# Nanobody design against a Lymnaea stagnalis Spaetzle domain-containing protein

This site poses a problem of mixed chemistry. Its strands expose aliphatic and aromatic side chains and stretches of backbone, with arginines and a lysine nearby. A binder has to cover the nonpolar surface while accommodating the charges and hydrogen-bonding groups around it. The target is a Spaetzle domain-containing protein from the snail Lymnaea stagnalis, possibly just one domain of it, and the binder is a 113-residue nanobody.

Target sequence: MECCPSETHYIHPRAGISRGGWLLEIYRDERTMQKFYQTACKDDVRDQPCHYIKHEYQPASRCVQRFSYVYAFVRFFNVSENFRLDYIRVKSSCSCELDLTLQDEIELH

Starting nanobody: QVQLQESGGGLVQPGGSLRLSCAASGTNANLDVMGWYRQAPGKERELVASIISEGYIFYAESVEGRFTISRDNVKNTLYLQMNSLKPEDTAMYYCRDERSGSWGQGTQVTVSS

Modelled complex:
């Protein structure tokens, strides 16, 4: 029983997002595909109230997609450059966040 | 030299929908790596969605499940279908040809009650 159910899959992306927020091409050829573990919130869970917390807090809760960075063999699309190791963003977990300032605004009597 | 022109922006109420278009023209209209970006006042421009050949699509977490990127290669046009719009989606939206680095001039999307 999870507060924010998620799914973990290996993915084989052709592109990733750098630390700076830019799109990077991920190297691949016939023999090599870069694989990454990604843990995503289930579609019906993302941005929805969390399960298994006190009922009064559920309206101020949200299941949030978290990210981490992993090394990948990448380059910018728009230049002639060699591939290099750099970080790309991957979905790493789905966690519950509470915003108690929203609790004050959400409580309608 | 690729020239890009966005259209389809406008004012919409929360929960509404808009479809943005990005028409490409110029010496190379190959749209094999394209992205939609947005910039809200006082914030950095951020990637919203991208498409790399058929079948490879990225969405920003904040729009996943609500926005759909697509491409019509016959018309050399990139689309962004935006559903269930929220006030935080208010921004100037830009398309970009990632290969050339070219930007369009942008189209304003405003979501308010």
């Amino acid at each position: 029983m999870e507060c924010c159910p998620s799914e973990t899959h290996y993915i084989h992306p052709r592109a990733g997002i750098s630390r700076g927020g830019w799109l990077l091409e991920i190297y691949r050829d016939e023999r090599t595909m870069q694989k990454f573990y990604q843990t995503a919130c289930k579609d019906d869970v993302r941005d929805q109230p969390c399960h298994y917390i006190k009922h009064e807090y559920q309206p101020a809760s949200r299941c949030v997609q978290r990210f981490s960075y992993v090394y990948a063999f990448v380059r910018f699309f728009n230049v002639s450059e060699n591939f290099r190791l750099d970080y790309i963003r991957v979905k790493s977990s789905c966690s519950c966040e509470l915003d108690l300032t929203l609790q004050d605004e959400i409580e309608l009597h | 030299q690729v020239q890009l022109q966005e259209s389809g922006g406008g004012l919409v109420q929360p929960g509404g929908s808009l479809r943005l278009s990005c028409a490409a023209s110029g010496t190379n209209a190959n749209l094999d790596v394209m992205g939609w970006y947005r910039q809200a006042p006082g914030k950095e421009r951020e990637l919203v969605a991208s498409i790399i050949s058929e079948g490879y699509i990225f969405y920003a977490e904040s729009v996943e499940g609500r926005f759909t990127i697509s491409r019509d290669n016959v018309k050399n046009t990139l689309y962004l279908q935006m559903n269930s719009l929220k006030p935080e989606d208010t921004a100037m939206y830009y398309c970009r040809d990632e290969r050339s680095g070219s930007w369009g001039q942008g189209t304003q999307v405003t979501v308010s009650s």

All structures and binding effects here are computed by a model, not measured. Residues are numbered sequentially along each chain, without an antibody numbering scheme. Every swap is in the nanobody, and each mutant is compared with the parent, the best design up to that point.

In the starting model, CDR2 lies along the target's Pro13 to Gly16 and also touches its Leu23 and Phe77. CDR1 meets the same phenylalanine, while CDR3 reaches target Leu23, Glu25 and Phe77. The framework contacts target Ile17, Trp22, Phe67 and Lys91.

Mutant 1. Val33 to Tyr in CDR1, with Ile52 to Leu in CDR2, underperforms the parent in silico. Both original residues pack against target Phe77, and Ile52 also touches target Ala15. The mutant cannot be placed on the target with confidence, so its contacts are unknown. Tyrosine adds considerable bulk while leucine only moves a branch, which makes crowding at 33 a plausible cause, though the pair leaves this open.

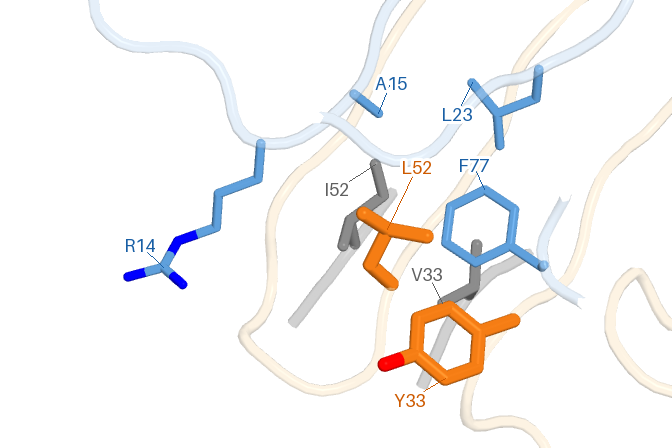
Val33 to Tyr and Ile52 to Leu near target Arg14, Ala15, Leu23 and Phe77, with old side chains in gray, new ones in orange and target residues in blue. Each close-up shows one of several predicted models, with close polar atoms joined by dashes; the text counts only contacts that most of the models share.

Mutant 2. With Phe58 to Arg in CDR2 and Arg99 to Gln in CDR3, predicted affinity decreases. In the parent, Phe58 covers target Ala15 and Gly16, and Arg99 forms a salt bridge with target Glu25. No reliable pose emerges for the mutant. Putting a charge against nonpolar surface could be costly, as could giving up the ion pair, and either might account for the result.

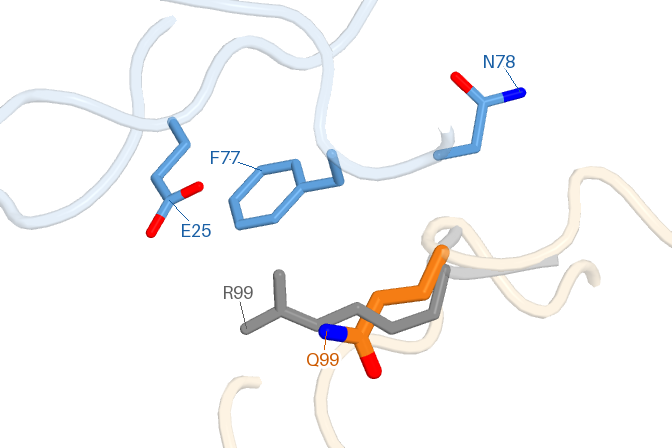
Arg99 to Gln, overlaid on the parent's pose, near target Glu25, Phe77 and Asn78.

Mutant 3. The CDR2 swaps Tyr56 to Trp and Phe58 to Trp together outperform the parent in silico. Trp56 keeps the tyrosine's contacts with target Pro13 and Arg14 and adds Ala15. Trp58 leaves target Ala15 and Gly16 for Ile17. The larger rings may bury more nonpolar surface, but the gain cannot be assigned to either one. This mutant becomes the parent.

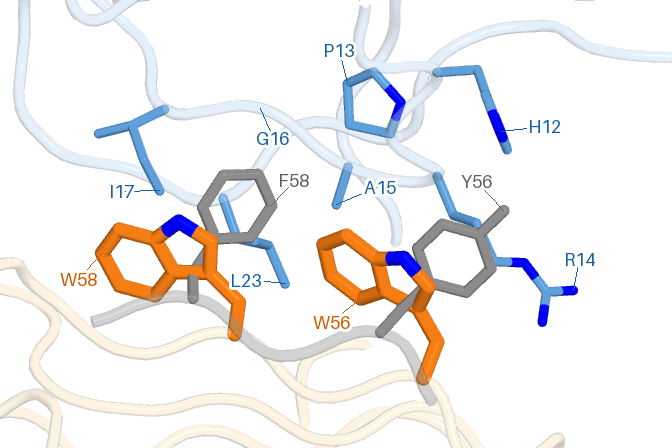
Tyr56 to Trp and Phe58 to Trp beside target His12 to Ile17 and Leu23.

Mutant 4. Trp58 to Val increases predicted affinity by a large margin. The tryptophan packs only on target Ile17, whereas the much smaller valine fits against Ala15, Ile17 and Leu23. The framework gains contacts too: Tyr37 hydrogen-bonds to the backbone of target Leu23, Leu47 makes a backbone-to-backbone hydrogen bond with target Gly21, and Glu61 packs on target Arg89. A compact hydrophobic side chain probably lets the nanobody settle close enough to form these bonds. Val58 is carried forward, along with Trp56.

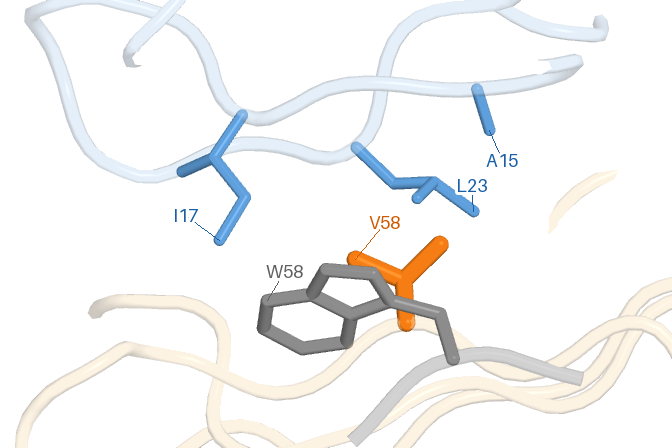
Trp58 to Val against target Ala15, Ile17 and Leu23.

Mutant 5. Val58 to Ile and Tyr59 to Phe, both in CDR2, leave predicted affinity about the same. Ile58 keeps target Ile17 but trades Ala15 and Leu23 for Gly16. Residue 59 only grazes target Ile17, with or without its hydroxyl. Elsewhere, Trp56 picks up target Ala15, while Ile52 loses target Phe77 and Glu61 loses target Lys91. The interface seems to absorb an extra carbon at 58 by rearranging, with no net benefit, and the parent stays.

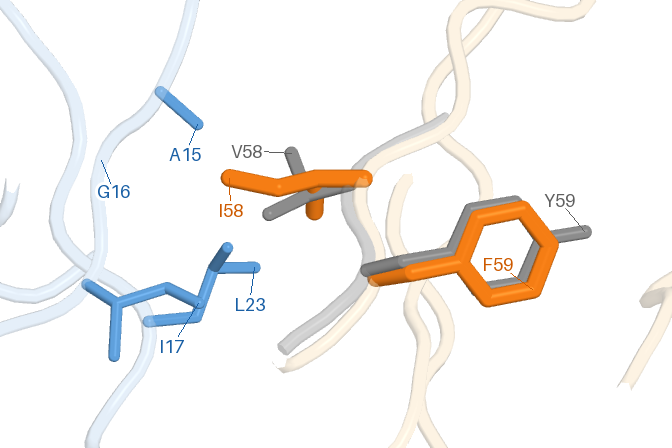
Val58 to Ile and Tyr59 to Phe near target Ala15, Gly16, Ile17 and Leu23.

Mutant 6. Ser50 to Lys in CDR2 sharply decreases predicted affinity. The parent's serine sits against target Leu23, and the lysine mutant has no dependable pose. A long, charged side chain is probably hard to accommodate against this leucine, although this swap alone cannot separate size from charge.

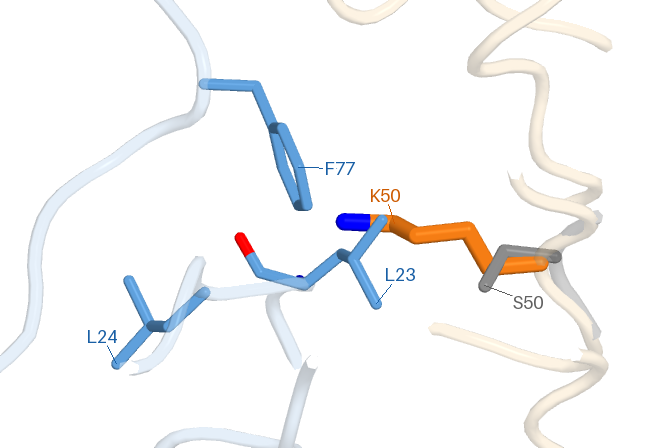
Ser50 to Lys, overlaid on the parent's pose, near target Leu23, Leu24 and Phe77.

Mutant 7. Ser50 to Leu also underperforms the parent by a wide margin in silico. Leucine would seem a natural partner for target Leu23, which the serine touches, yet the model again finds no convincing placement. Since a charged and a nonpolar replacement both fare badly, lack of room is the likelier explanation.

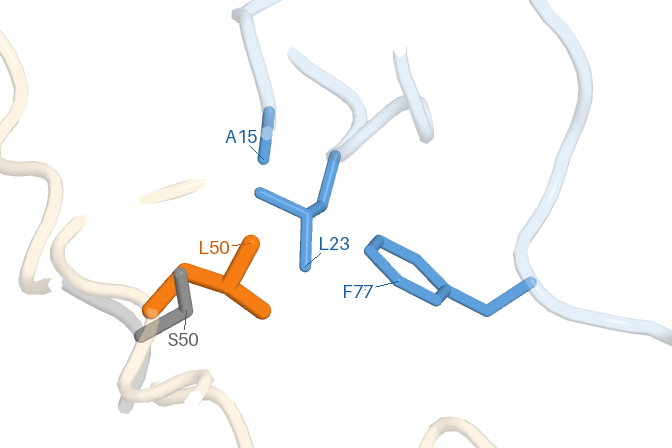
Ser50 to Leu, overlaid on the parent's pose, near target Ala15, Leu23 and Phe77.

Mutant 8. Val33 to Ala with Trp56 to Asp makes no clear difference to predicted affinity. Ala33 still reaches target Phe77. Asp56 gives up the tryptophan's packing on target Pro13 but stays against Arg14, now with a salt bridge, and Glu61 loses contact with target Lys91. The ion pair may offset the lost packing, or both swaps may simply be neutral. Neither is kept at this point.

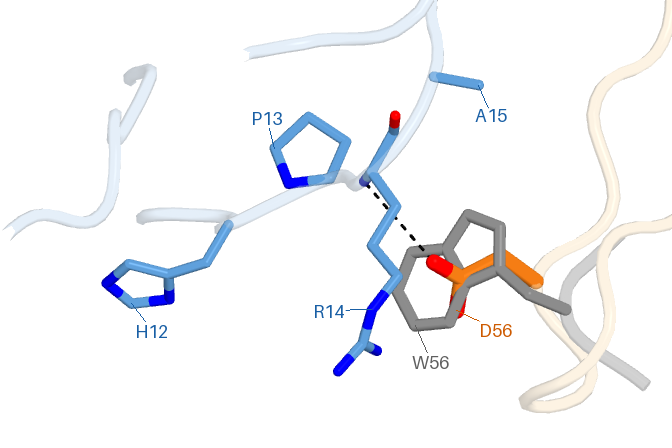
Trp56 to Asp beside target His12, Pro13, Arg14 and Ala15.

Mutant 9. Pairing Ile52 to Leu with Trp56 to Asp increases predicted affinity. In this parent Ile52 touches only target Phe77, while Leu52 spans Arg14, Ala15 and Phe77. Asp56 again replaces ring packing on target Pro13 and Arg14 with a salt bridge to Arg14. Leucine branches farther from the backbone than isoleucine, which may help it reach across this patch. Comparison with mutant 8 hints that Leu52 matters, but that mutant also carries Ala33, so the credit stays with the pair. Both swaps join Val58 in the new parent.

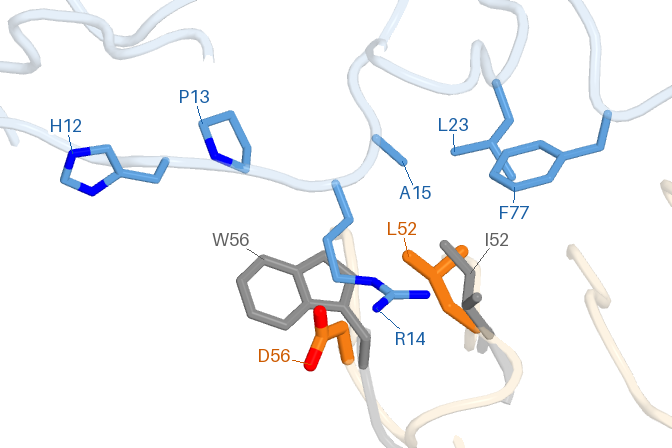
Ile52 to Leu and Trp56 to Asp near target His12 to Ala15, Leu23 and Phe77.

Mutant 10. Under Glu54 to Leu and Val58 to Trp, both in CDR2, predicted affinity decreases steeply. The swaps remove Glu54's salt bridge with target Arg14 and the valine's fit against target Ala15, Ile17 and Leu23, and the resulting pose is too uncertain to interpret. Restoring tryptophan reverses the large gain of mutant 4, so it is the main suspect, though Leu54 may contribute.

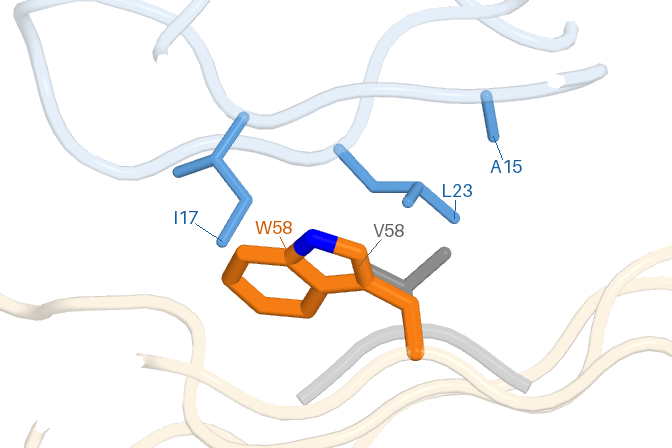
Val58 to Trp, overlaid on the parent's pose, near target Ala15, Ile17 and Leu23.

Mutant 11. Asp56 to Ser performs on a par with the parent in silico. The salt bridge with target Arg14 disappears, and the serine makes only glancing contact there. That bridge apparently adds little, perhaps because Glu54 can still pair with the arginine or because water competes for both charges. The parent keeps Asp56.

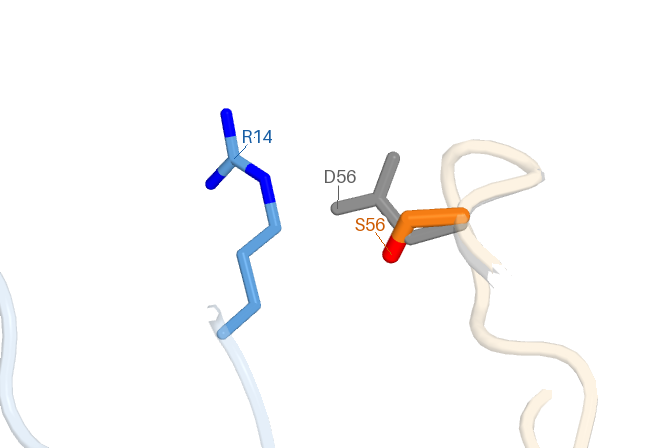
Asp56 to Ser beside target Arg14.

Mutant 12. Leu52 to Val combined with Asp56 to Lys underperforms in silico. Val52 keeps target Ala15 and gains Leu23, but loses Arg14 and Phe77. Lys56 hardly meets target Arg14 and puts a positive charge where the aspartate paired with it. Since the bridge itself is dispensable in mutant 11, the shorter reach at 52, charge repulsion at 56, or both are more likely causes.

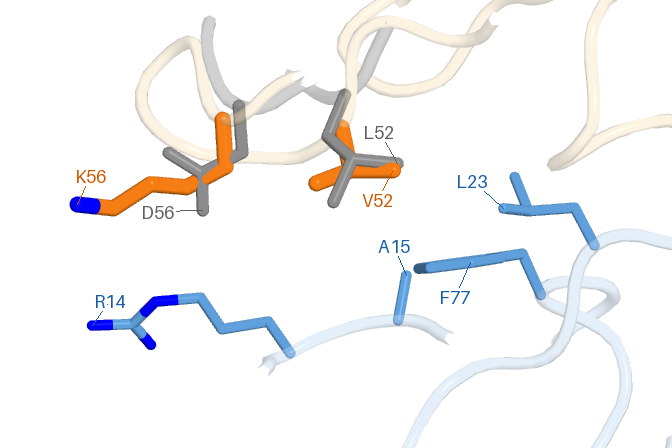
Leu52 to Val and Asp56 to Lys near target Arg14, Ala15, Leu23 and Phe77.

Mutant 13. Ser50 to Trp and Arg99 to Trp bring a large decrease in predicted affinity. Trp50 adds target Ile17 to the serine's contact with Leu23. Arg99 only brushes target Phe77 in this parent, whereas Trp99 packs on Arg14, Glu25 and Phe77. The pose shifts, however. Asp32 gains a salt bridge with target Arg14 and Val33 reaches target Ala15 and Leu23, but Tyr37 loses both target Trp22 and its hydrogen bond to the Leu23 backbone, and Leu47 leaves target Ile17. The new rings seem to gain their contacts by displacing the framework, consistent with limited room at 50.

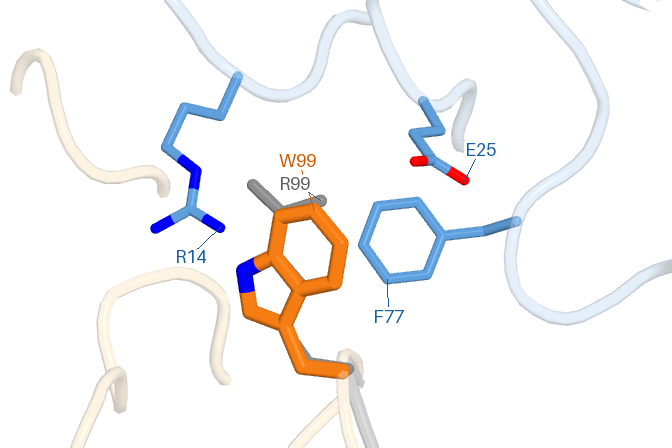
Arg99 to Trp, with the parent overlaid on the mutant's pose, near target Arg14, Glu25 and Phe77.

Mutant 14. With Glu54 to Ala and Asp56 to Tyr, predicted affinity holds roughly steady. Neither position retains its salt bridge to target Arg14, and Leu52 loses its packing on that residue. Ala54 makes no consistent contact, but Tyr56 packs on target Pro13 and Arg14 and hydrogen-bonds to the Arg14 backbone. Ring packing and a hydrogen bond can apparently stand in for charge pairing here. The parent is unchanged.

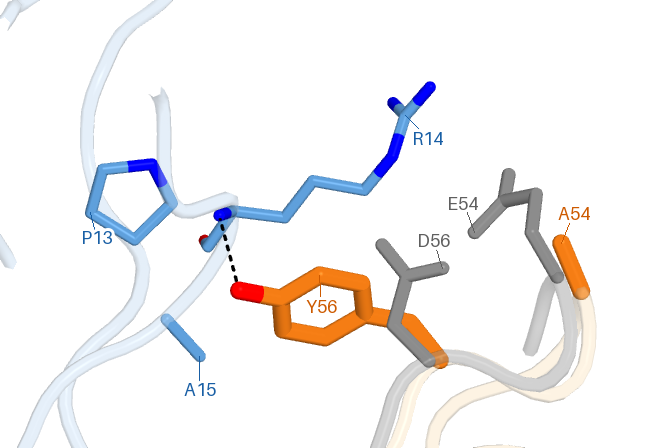
Glu54 to Ala and Asp56 to Tyr near target Pro13, Arg14 and Ala15.

Mutant 15. Glu98 to Phe in CDR3 underperforms badly in silico. Both side chains pack on target Leu23 and Phe77, so the ring finds no new partner. Meanwhile, the hydrogen bonds from Tyr37 and Leu47 to the backbone of target Leu23 and Gly21 are lost, and Leu52 comes off target Ala15. Phenylalanine suits these neighbors chemically, but its rigid bulk probably props the interface apart where a flexible glutamate fits.

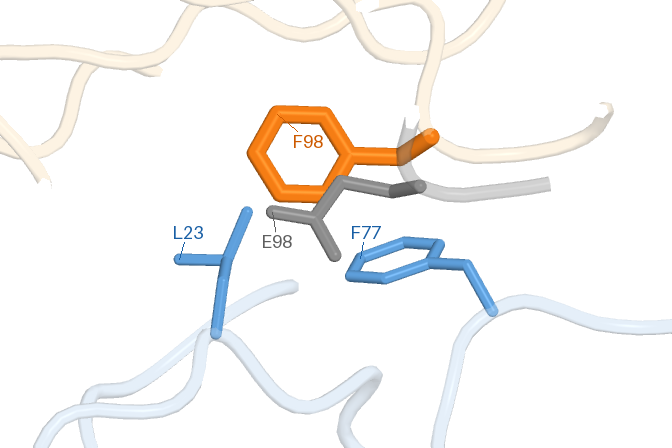
Glu98 to Phe against target Leu23 and Phe77.

Mutant 16. Glu54 to Asp leaves predicted affinity essentially level. The shorter acid keeps the salt bridge with target Arg14 and also packs against it. The arginine's long, flexible side chain can presumably meet a carboxylate at either distance. Glu54 is retained.

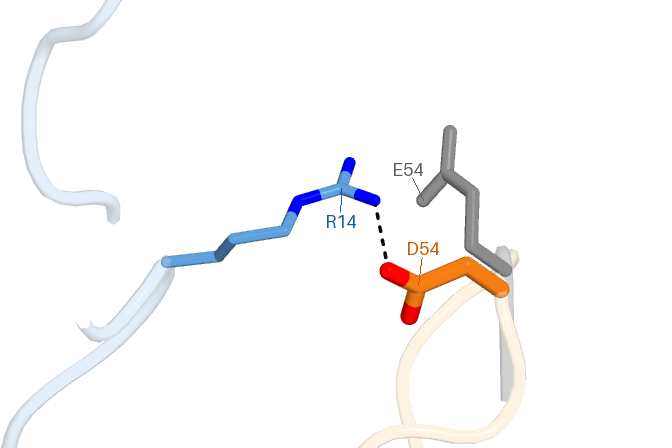
Glu54 to Asp beside target Arg14.

Mutant 17. Predicted affinity decreases with Val33 to Leu and Glu54 to Gln. Leu33 packs on target Phe77 as the valine does, while Gln54 loses the salt bridge and only skims target Arg14. The contacts do not settle the cause. Mutant 14 tolerates losing that bridge, though with Tyr56 present to compensate. Extra bulk at 33 is another possibility, and would fit the result with tyrosine in mutant 1.

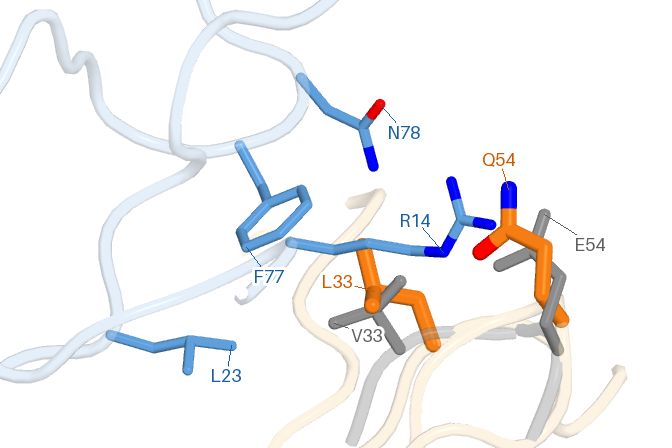
Val33 to Leu and Glu54 to Gln near target Arg14, Leu23, Phe77 and Asn78.

Mutant 18. Ser50 to Tyr together with Val58 to Thr heavily underperforms the parent in silico. Tyr50 extends beyond target Leu23 to pack on Ala15 and Ile17, and hydrogen-bonds to the Ala15 backbone. Thr58, valine's shape with a polar hydroxyl, gives up packing on that patch and only lightly touches target Ile17 and Arg89. Tyr37 and Leu47 lose their hydrogen bonds to the target backbone, and Leu47 also loses target Leu23. The tyrosine may be taking the space that residue 58 needs and pushing the framework away, though threonine's polarity could add to the loss.

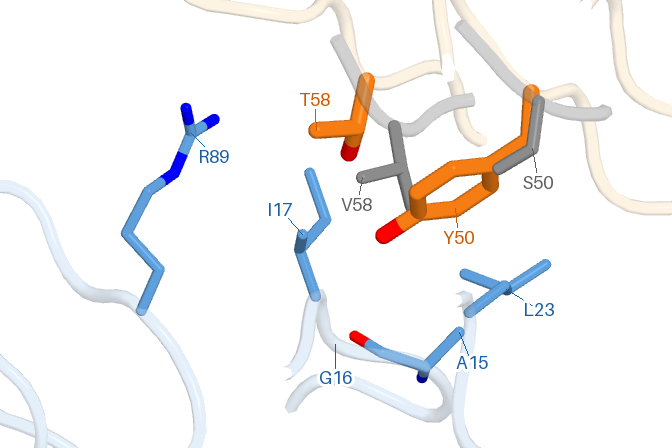
Ser50 to Tyr and Val58 to Thr near target Ala15, Gly16, Ile17, Leu23 and Arg89.

Mutant 19. Leu52 to Val with Val58 to Leu decreases predicted affinity. Val52 keeps only target Arg14, losing Ala15 and Phe77. Leu58 holds target Ala15 and Ile17 but exchanges Leu23 for Gly16. Asp56 gains a hydrogen bond to the backbone of target Arg14, the Tyr59 backbone bonds to target Arg89, and Glu64 meets target Arg46, while Arg96 leaves target Trp22. The added peripheral contacts seem not to make up for poorer central packing. As in mutant 12, Val52 fails to reach target Phe77, but it is never tested alone.

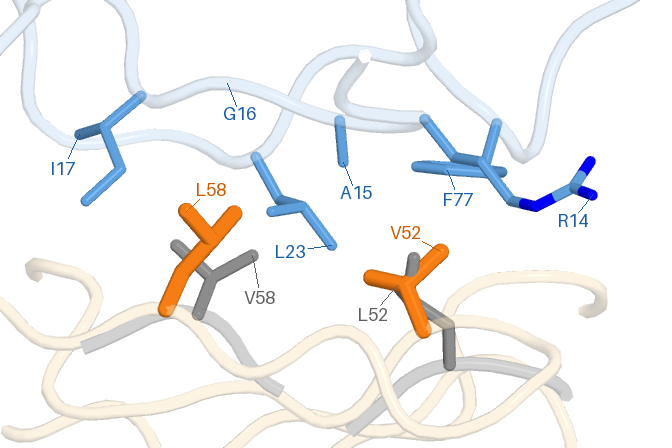
Leu52 to Val and Val58 to Leu near target Arg14 to Ile17, Leu23 and Phe77.

The best design overall is mutant 9. It differs from the start by Ile52 to Leu, Tyr56 to Asp and Phe58 to Val, all in CDR2. It far outperforms the starting nanobody in silico, and its interface is predicted with confidence.

Final nanobody: QVQLQESGGGLVQPGGSLRLSCAASGTNANLDVMGWYRQAPGKERELVASILSEGDIVYAESVEGRFTISRDNVKNTLYLQMNSLKPEDTAMYYCRDERSGSWGQGTQVTVSS

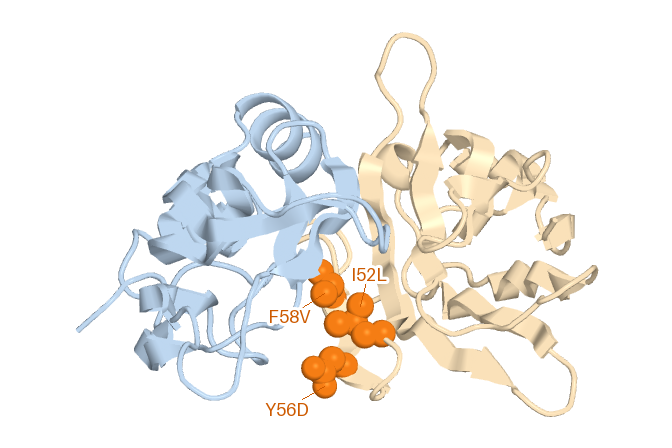
The whole final complex, with the target in pale blue, the nanobody in pale orange and the side chains that differ from the start as orange spheres.

For this target, the predictions favor a close fit over the nonpolar patch formed by its Ala15, Ile17, Leu23 and Phe77. On the nanobody, that means a compact hydrophobic residue at 58, with valine preferred and isoleucine tolerated, and a small residue such as serine at 50. Leucine is the best-supported choice at 52, and valine or alanine at 33, though both conclusions rest on paired swaps. The favored pose lets framework Tyr37 and Leu47 hydrogen-bond to the backbone of target Leu23 and Gly21, while Tyr37, Arg96 and Trp103 pack on target Trp22.

The charged rim appears more forgiving. Acids at nanobody positions 54 and 56 pair with target Arg14, but serine at 56, or alanine at 54 with tyrosine at 56, is predicted to do about as well. Framework Glu61 and Glu64 complement target Arg89 and Lys91, and nanobody Lys86 lies near the like-charged target Arg62, but none of these positions is tested.

The predictions argue against larger side chains at 50, tryptophan at 58 and phenylalanine at 98, and more tentatively against bulk at 33, valine at 52 and lysine at 56. Above all, they disfavor gaining side-chain contacts at the expense of the framework's hydrogen bonds to the target backbone.